Reworking a small binder for a pentacotripeptide-repeat protein

The surface this binder covers runs across a series of helices, where greasy side chains mingle with polar and charged ones. It belongs to the pentacotripeptide-repeat region of a PRORP domain-containing protein from rosids, and the 67-residue binder lays two helices against it. Every structure and binding effect here is inferred by computation, and none is measured.

The target sequence: MYMKCGDADSARKLFDKMPVKNAISWNSMIFGLVQQGQFNEALHVFHDMQRIGLRPGNVTLVAVLNSCSNLGKLELGKWVYAYIDKNQIKADGFIGNALVDMYTKCGSTEQAFGVFQRMECKDVFSYTAMIVGFTMNGEAERALDIFAEMMMVGIKPDEVTLLAFFLHVVMQKW

The starting binder: DDDEFSADAILAAFDAKDAADDEFMRRLLEAAAEDDDEDSDRAILRGMQYIFYGRSLRQIIREVLRQ

Predicted starting complex, target first:
């Protein structure tokens, strides 16, 4: 509701004045801030959520990792990973994909690859994130190795995968 | 000359996709405000992953195309 005003500052002020806050309210605020590209503010709200003892759900963890990815905040991303591990949340599926994306966008391709290799539930996004990560960090041959593995295990490329391949081709001409 | 038309077409398609994704994310946010179970969380996580990542990648490609 309040995020429709098109101003994250206004939404934050209205959120602060709400008489009742719960995990859903905090999750919705963080999700909305990330959707609007207000990554620093999303991280501030996440910090406040932690201070009052509310446990973040998977939606919030993915949103926070996305913020770290976009801001290049490697140390905070590592902290989120440690939090995930401490609470015995599996770094797999959506969480695993978000970690791979965070590490690749922060320039830590070996740590991203480590998460990727340990994931049991790899999907089209797992492979695509690794392909983009190796491509962006100058490891073009490794990106092609991941693409070949994706095809060998029978995971069909989707629209986002084709964009990643297009990026790879364009960057090779440079 | 054809390269400029091709890049413009790609950029226009990206803008249209970003706009469609904005509307989808708005609806996802509205659903999240009513969300009370894990099946809804899974649907939201799938949408977030697809849309956030696609947008990020389109932005990277925009930057490469404008060099």
């Amino acid at each position: 509701m309040y995020m429709k005003c098109g101003d994250a500052d206004s939404a934050r002020k209205l959120f602060d004045k709400m008489p009742v806050k719960n995990a859903i309210s905090w999750n919705s605020m963080i999700f909305g801030l990330v959707q609007q590209g207000q990554f620093n503010e999303a991280l501030h709200v996440f910090h406040d959520m932690q201070r009052i003892g509310l446990r973040p759900g998977n939606v919030t963890l993915v949103a926070v990792l996305n913020s770290c990815s976009n801001l290049g905040k490697l140390e905070l991303g590592k902290w989120v990973y440690a939090y995930i591990d401490k609470n015995q949340i599996k770094a797999d599926g959506f969480i695993g994909n978000a970690l791979v994306d965070m590490y690749t966008k922060c320039g830590s391709t070996e740590q991203a690859f480590g998460v990727f290799q340990r994931m049991e539930c790899k999907d089209v996004f797992s492979y695509t994130a690794m392909i983009v990560g190796f491509t962006m960090n100058g490891e073009a041959e490794r990106a092609l190795d991941i693409f070949a593995e994706m095809m060998m295990v029978g995971i069909k490329p989707d629209e986002v995968t084709l964009l990643a391949f297009f990026l790879h081709v364009v960057m090779q001409k440079w | 000359d054809d390269d400029e038309f091709s890049a413009d077409a790609i950029l226009a398609a990206f803008d249209a996709k970003d706009a469609a994704d904005d509307e989808f994310m708005r609806r996802l946010l509205e659903a999240a405000a009513e969300d009370d179970d894990e099946d809804s969380d899974r649907a939201i996580l799938r949408g977030m992953q697809y849309i956030f990542y696609g947008r990020s990648l389109r932005q990277i490609i925009r930057e490469v195309l404008r060099q």

Each round makes one or more swaps in the incumbent, the best binder so far, and compares the result with it.

What is the binding outcome of L57→I? No meaningful shift is predicted. On the binder's second helix, leucine rests against the target's V132, L163 and A164, and isoleucine reaches the same residues. The patch seems to accept either shape, and the starting design remains the incumbent.

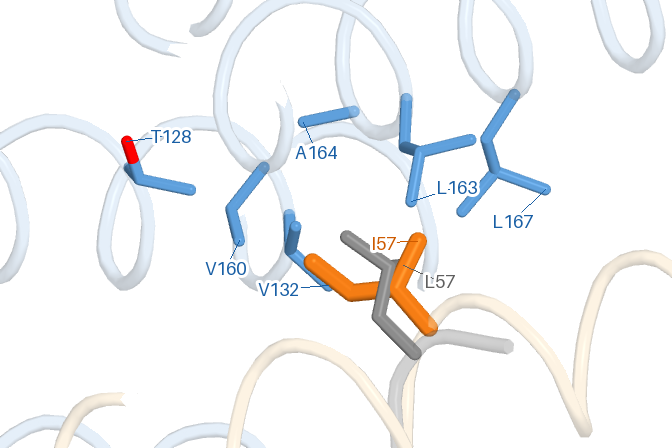
L57→I near the target's V132, L163 and A164, with the old side chain in gray, the new one in orange and target residues in blue. Only one of the repeated predictions is pictured each time, with dashes for its possible hydrogen bonds; the description keeps to bonds found in a majority of the models.

Imagine a binder that differs from the incumbent only by L45→W/R46→A/Y53→V. How would its affinity compare? It is predicted to be lower. Tryptophan leaves the target's N58 and F94 and spreads toward F31, V34 and N66, while alanine gives up arginine's contact with F94. Valine keeps only V160 of tyrosine's partners, adding F125. The binder shifts position, perhaps to accommodate the tryptophan, though no single swap can be blamed.

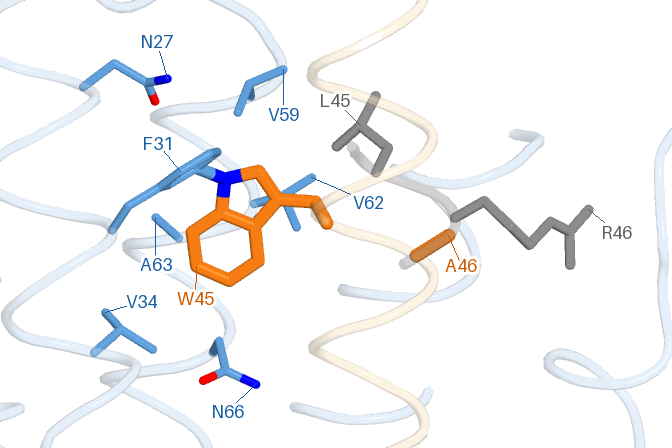
L45→W/R46→A with the target's F31, V34, V59, V62 and N66.

Would one expect Q49→F/Y53→N to bind less well than the incumbent? Yes, weaker binding is predicted. Glutamine hydrogen-bonds to the target's N97, and tyrosine lies across T128, A129 and V160. Phenylalanine cannot make that bond and asparagine offers little greasy surface, but the variant has no reliably modelled placement, so these are only possible causes.

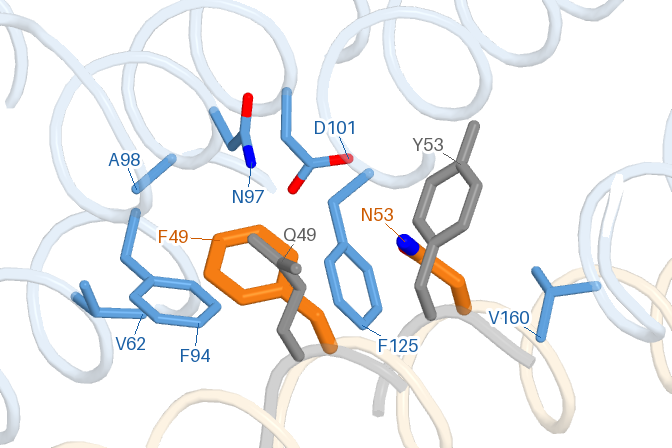
Q49→F/Y53→N with the target's F94, N97, D101 and F125.

Is D35→S harmful to binding? No, it is predicted to be neutral. The aspartate sits in a binder loop without lasting target contact, and serine only grazes the target's I24. The binder's Y50 also slips off the target's F125 and V160 at no apparent cost. The incumbent stays.

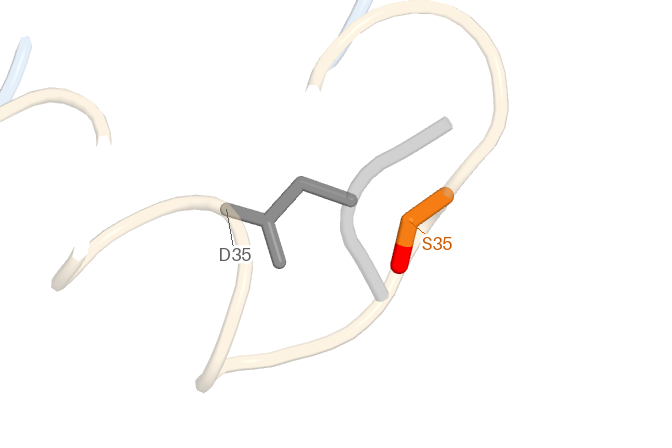
D35→S, with no target residue close enough to draw.

What does Y53→L do to binding? The prediction is an improvement. Leucine keeps tyrosine's contacts with the target's T128, A129 and V160, but gives up D101, V132 and a hydrogen bond to the T128 backbone. A compact greasy side chain may fit here more comfortably than a long ring whose hydroxyl must be accommodated. This becomes the incumbent.

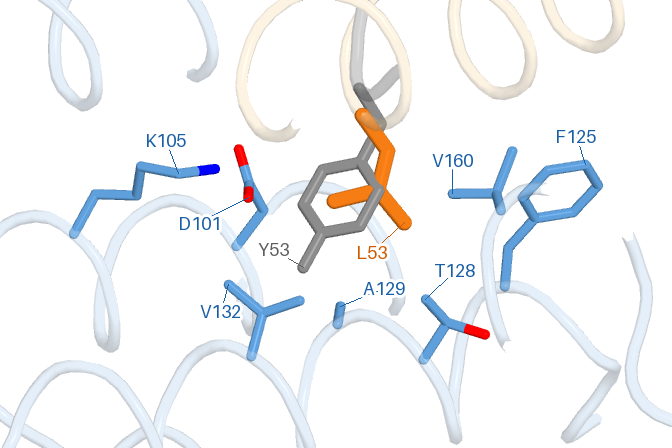
Y53→L with the target's D101, T128, A129, V132 and V160.

Suppose the only change is R26→D. How does affinity compare? It is predicted to be higher. Arginine, on the first helix, has no lasting partner, while aspartate brushes the target's K4 and Q35. A negative charge plausibly suits the nearby lysine better. The binder's R42 and V64 also pick up the target's F94 and W174 respectively, while binder D22 loses its bond to Q35. The swap is kept.

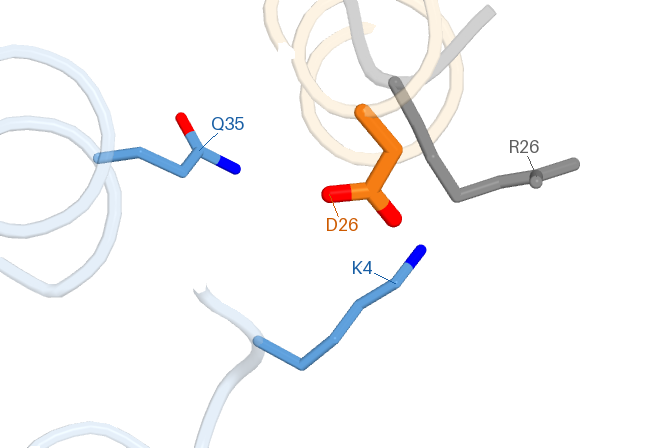
R26→D with the target's K4 and Q35.

Should D36→E/Q49→R/F52→Y bind less well than the incumbent? Yes, much weaker binding is predicted. The loop residue at 36 touches the target's I24 either way. Arginine trades glutamine's hydrogen bond to N97 for a salt bridge with D123, and tyrosine keeps V34 and N66 but loses V62. Binder M48 also leaves the target's V59. Looser central packing may outweigh the new charge pair, but the swaps cannot be separated.

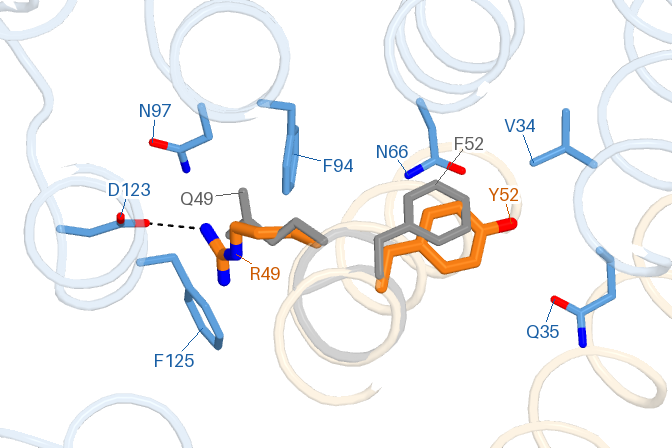
Q49→R/F52→Y with the target's V34, N66, F94, N97 and D123.

Is R55→E deleterious? Yes, the predicted loss is large. Arginine, on the second helix, only skims the target's Q35, whereas glutamate hydrogen-bonds to N66 and forms a salt bridge with K105. Yet on the first helix, binder F14, L28 and L29 lose the target's L163, F31 and G32 respectively. The attractive new bonds may come at the price of greasy packing elsewhere.

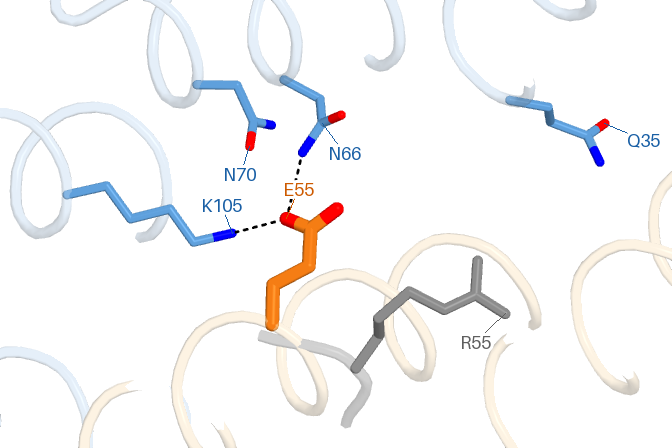
R55→E with the target's Q35, N66, N70 and K105.

What is the outcome of I60→A? Predicted binding hardly moves. Isoleucine, late in the second helix, touches the target's K105, M136 and L167, and alanine retains only L167. The extra reach apparently contributes little. The incumbent keeps its isoleucine.

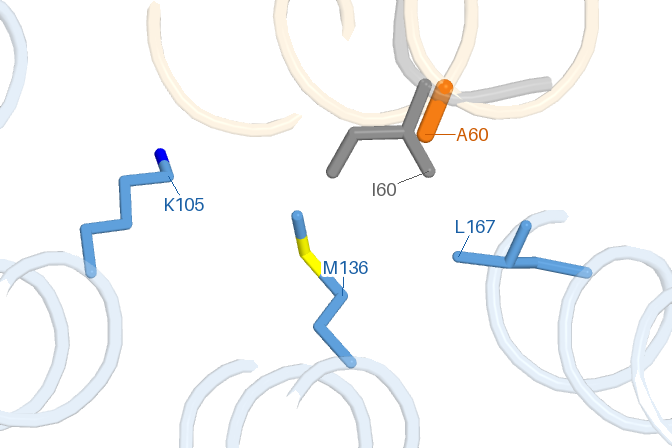
I60→A with the target's K105, M136 and L167.

Picture the incumbent with just E30→L. How would it compare? Its predicted affinity is roughly unchanged. Glutamate, on the first helix, lies against the target's Y2, while leucine scarcely reaches M1. At this fringe there seems to be little for a greasy side chain to bury itself against, and the swap is dropped.

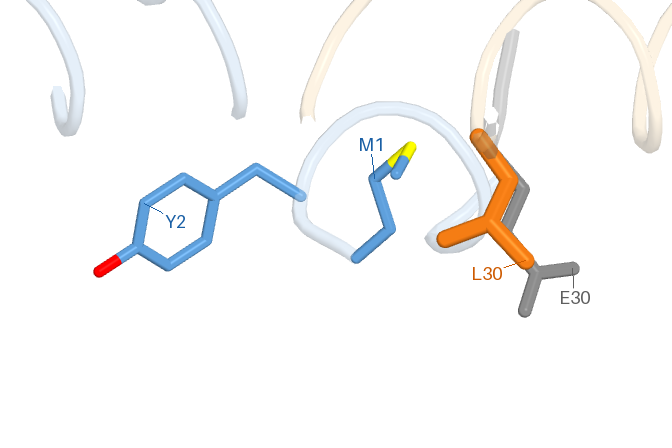
E30→L with the target's M1 and Y2.

Would one anticipate weaker binding from A32→L/A33→E/Q49→N? No, better binding is predicted. Leucine extends alanine's contact with the target's F31 to N27 and V59, and glutamate settles against S28, which alanine only brushed. Asparagine preserves glutamine's packing and its bond to N97, and adds a hydrogen bond to the F94 backbone. Fuller packing and a shorter amide could both help, so the credit goes to the set, and all three carry forward.

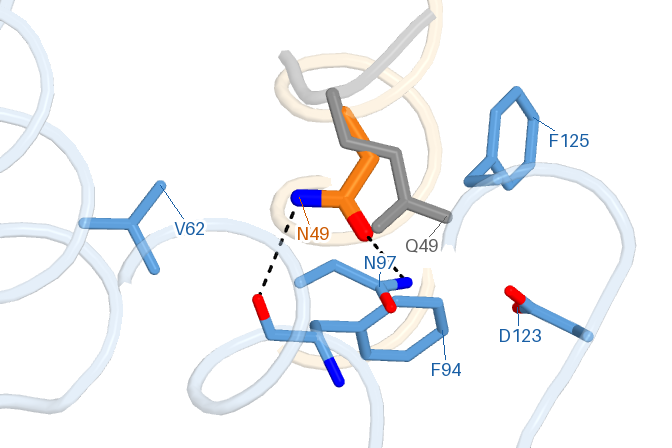
Q49→N with the target's F94, N97 and F125.

Does E33→L/L45→Y/R46→V hurt binding? Yes, severely, according to the prediction. In the incumbent, glutamate meets the target's S28, leucine nestles among N58, V59, V62 and F94, and arginine leans on F94. The variant's placement is too uncertain to read new contacts from. Like the earlier losing set with tryptophan, it combines a large ring at 45 with removal of R46, so either change is suspect.

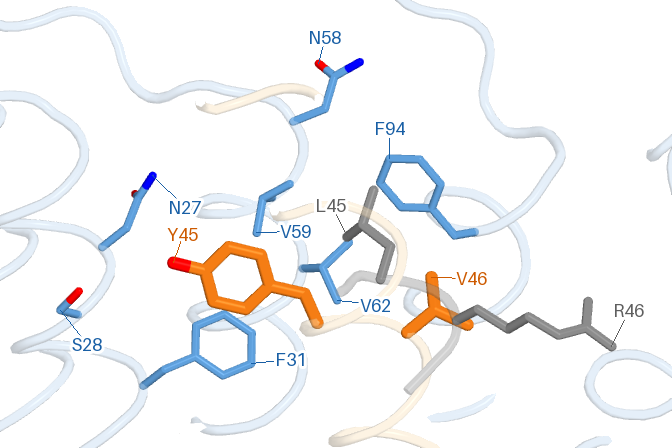
L45→Y/R46→V with the target's N58, V59, V62 and F94.

What comes of Y50→R? No real change in binding is predicted. Arginine maintains tyrosine's contact with the target's F125 but loses its hydrogen bond to E159, while binder S56 gains one to the target's K105. The E159 bond looks dispensable or easily offset. The incumbent stands.

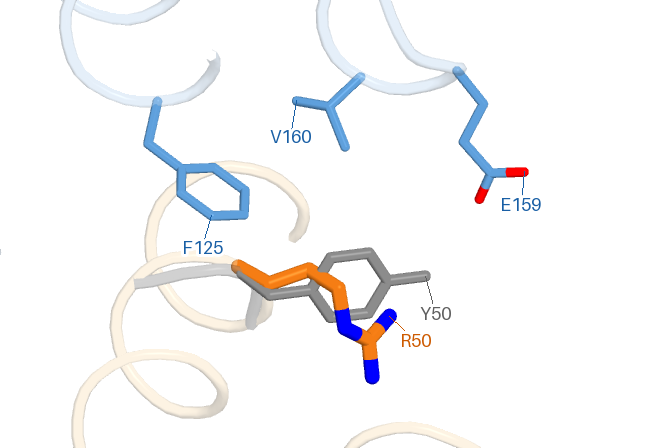
Y50→R with the target's F125, E159 and V160.

Imagine changing only L57→F. How would affinity compare? It is predicted to be far lower. Leucine sits among the target's V132, L163, A164 and L167. Phenylalanine instead lands on F125, T128, A129 and V160, and binder L53 loses its hold on the last three. Since isoleucine is tolerated, the likely problem is a ring too big for its own pocket that takes over its neighbor's.

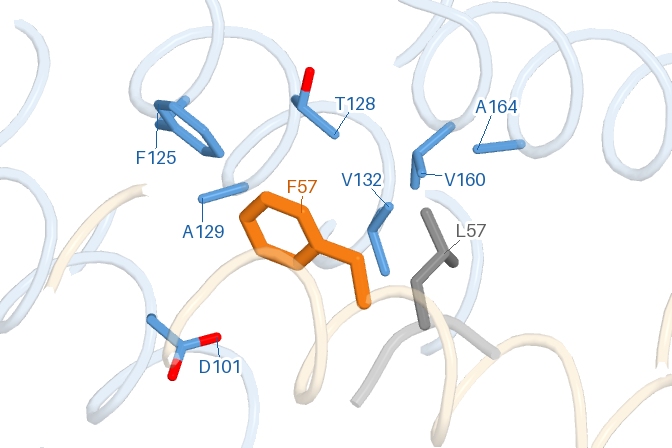
L57→F with the target's F125, T128, A129, V132 and V160.

Is L29→H/S56→G likely to bind less well? No, it is predicted to bind better. Histidine keeps leucine's packing against the target's S28 and F31 and adds hydrogen bonds to the side chain and backbone of S28, which binder E33 now bonds to as well. Glycine, like serine, only grazes the target's K105. The bonds around S28 are a tempting explanation, but neither swap is tested alone. The pair joins the incumbent.

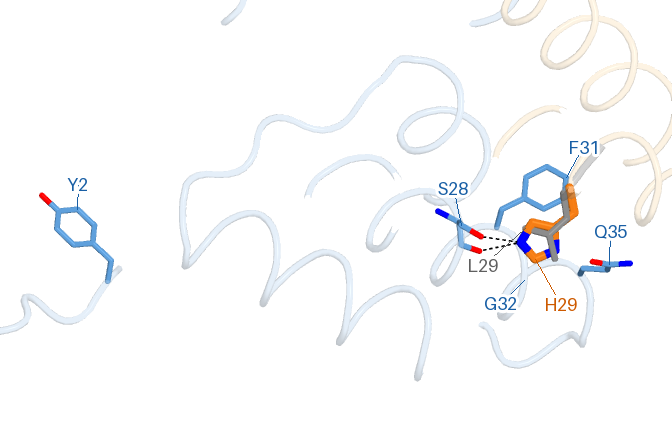
L29→H with the target's S28, F31 and G32.

Is Y50→R/L57→I detrimental? No, the pair is predicted to be neutral. Arginine stays on the target's F125, loses V160 and replaces tyrosine's hydrogen bond to E159 with a salt bridge. Isoleucine keeps all of leucine's partners. Both look like even trades, as they do separately, and neither is adopted.

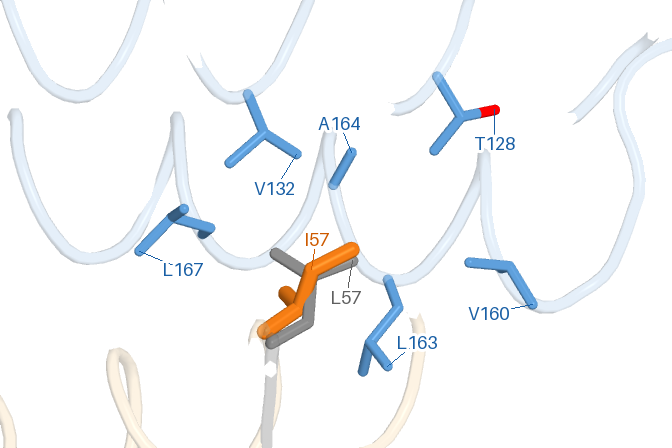
L57→I with the target's V132, L163, A164 and L167.

What is the effect of E23→R? No meaningful shift is predicted. Neither side chain at this first-helix position makes lasting contact with the target, which probably explains why reversing the charge matters so little. The incumbent is unchanged.

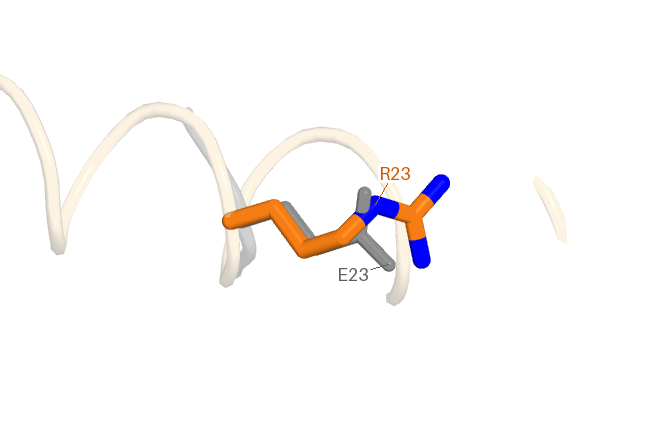
E23→R, with no target residue near enough to draw.

Consider a version carrying R42→D/Y50→R/L57→I. How would it compare? Its predicted affinity is about the same. Aspartate touches the target's F94 just as arginine does, suggesting that this contact is indifferent to charge. R50 keeps F125 but has no bond to E159, and I57 occupies leucine's patch. The incumbent holds.

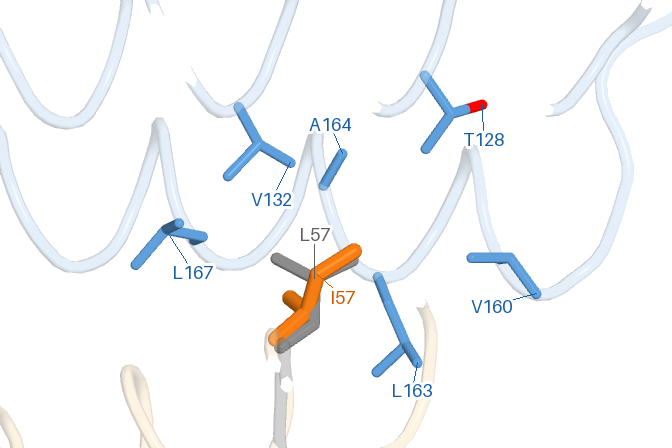
L57→I with the target's V132, V160, L163, A164 and L167.

The best design overall carries R26→D/L29→H/A32→L/A33→E/Q49→N/Y53→L/S56→G. It is predicted to bind far better than the starting binder, with a confidently modelled interface.

The final sequence: DDDEFSADAILAAFDAKDAADDEFMDRLHEALEEDDDEDSDRAILRGMNYIFLGRGLRQIIREVLRQ

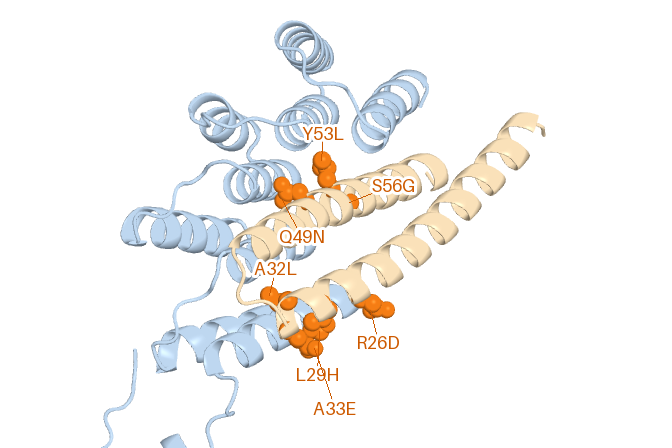
The final complex, with the target in pale blue, the binder in pale orange and side chains that differ from the start as orange spheres.

The predictions favor a binder that covers this target's greasy patches with well-fitted side chains. Binder L45, M48 and F52 gather around the target's V62, while M25, L28 and L32 join M48 on F31. Further along, leucine is favored over tyrosine at 53, against the target's T128, A129 and V160, and either leucine or isoleucine suits 57, against V132, L163 and A164. Binder I10, F14 and I61 extend the cover over the target's L163 and F166.

Among polar residues, the predictions favor aspartate at 26, near the target's K4 and Q35. They also favor a small amide at 49, bonding to N97 and the F94 backbone, and hydrogen-bonding side chains at 29 and 33, facing S28, although these three arrive only in combined swaps. Binder positions 23, 30, 35, 42, 50 and 60 tolerate the replacements tried.

The clearest things to avoid are phenylalanine at 57 and glutamate at 55, both predicted to weaken binding sharply. Large rings at 45, removal of R46, and phenylalanine or arginine at 49 appear only in losing combinations and deserve caution. On this surface, the predictions favor preserving the greasy fit over gaining a salt bridge that disturbs it.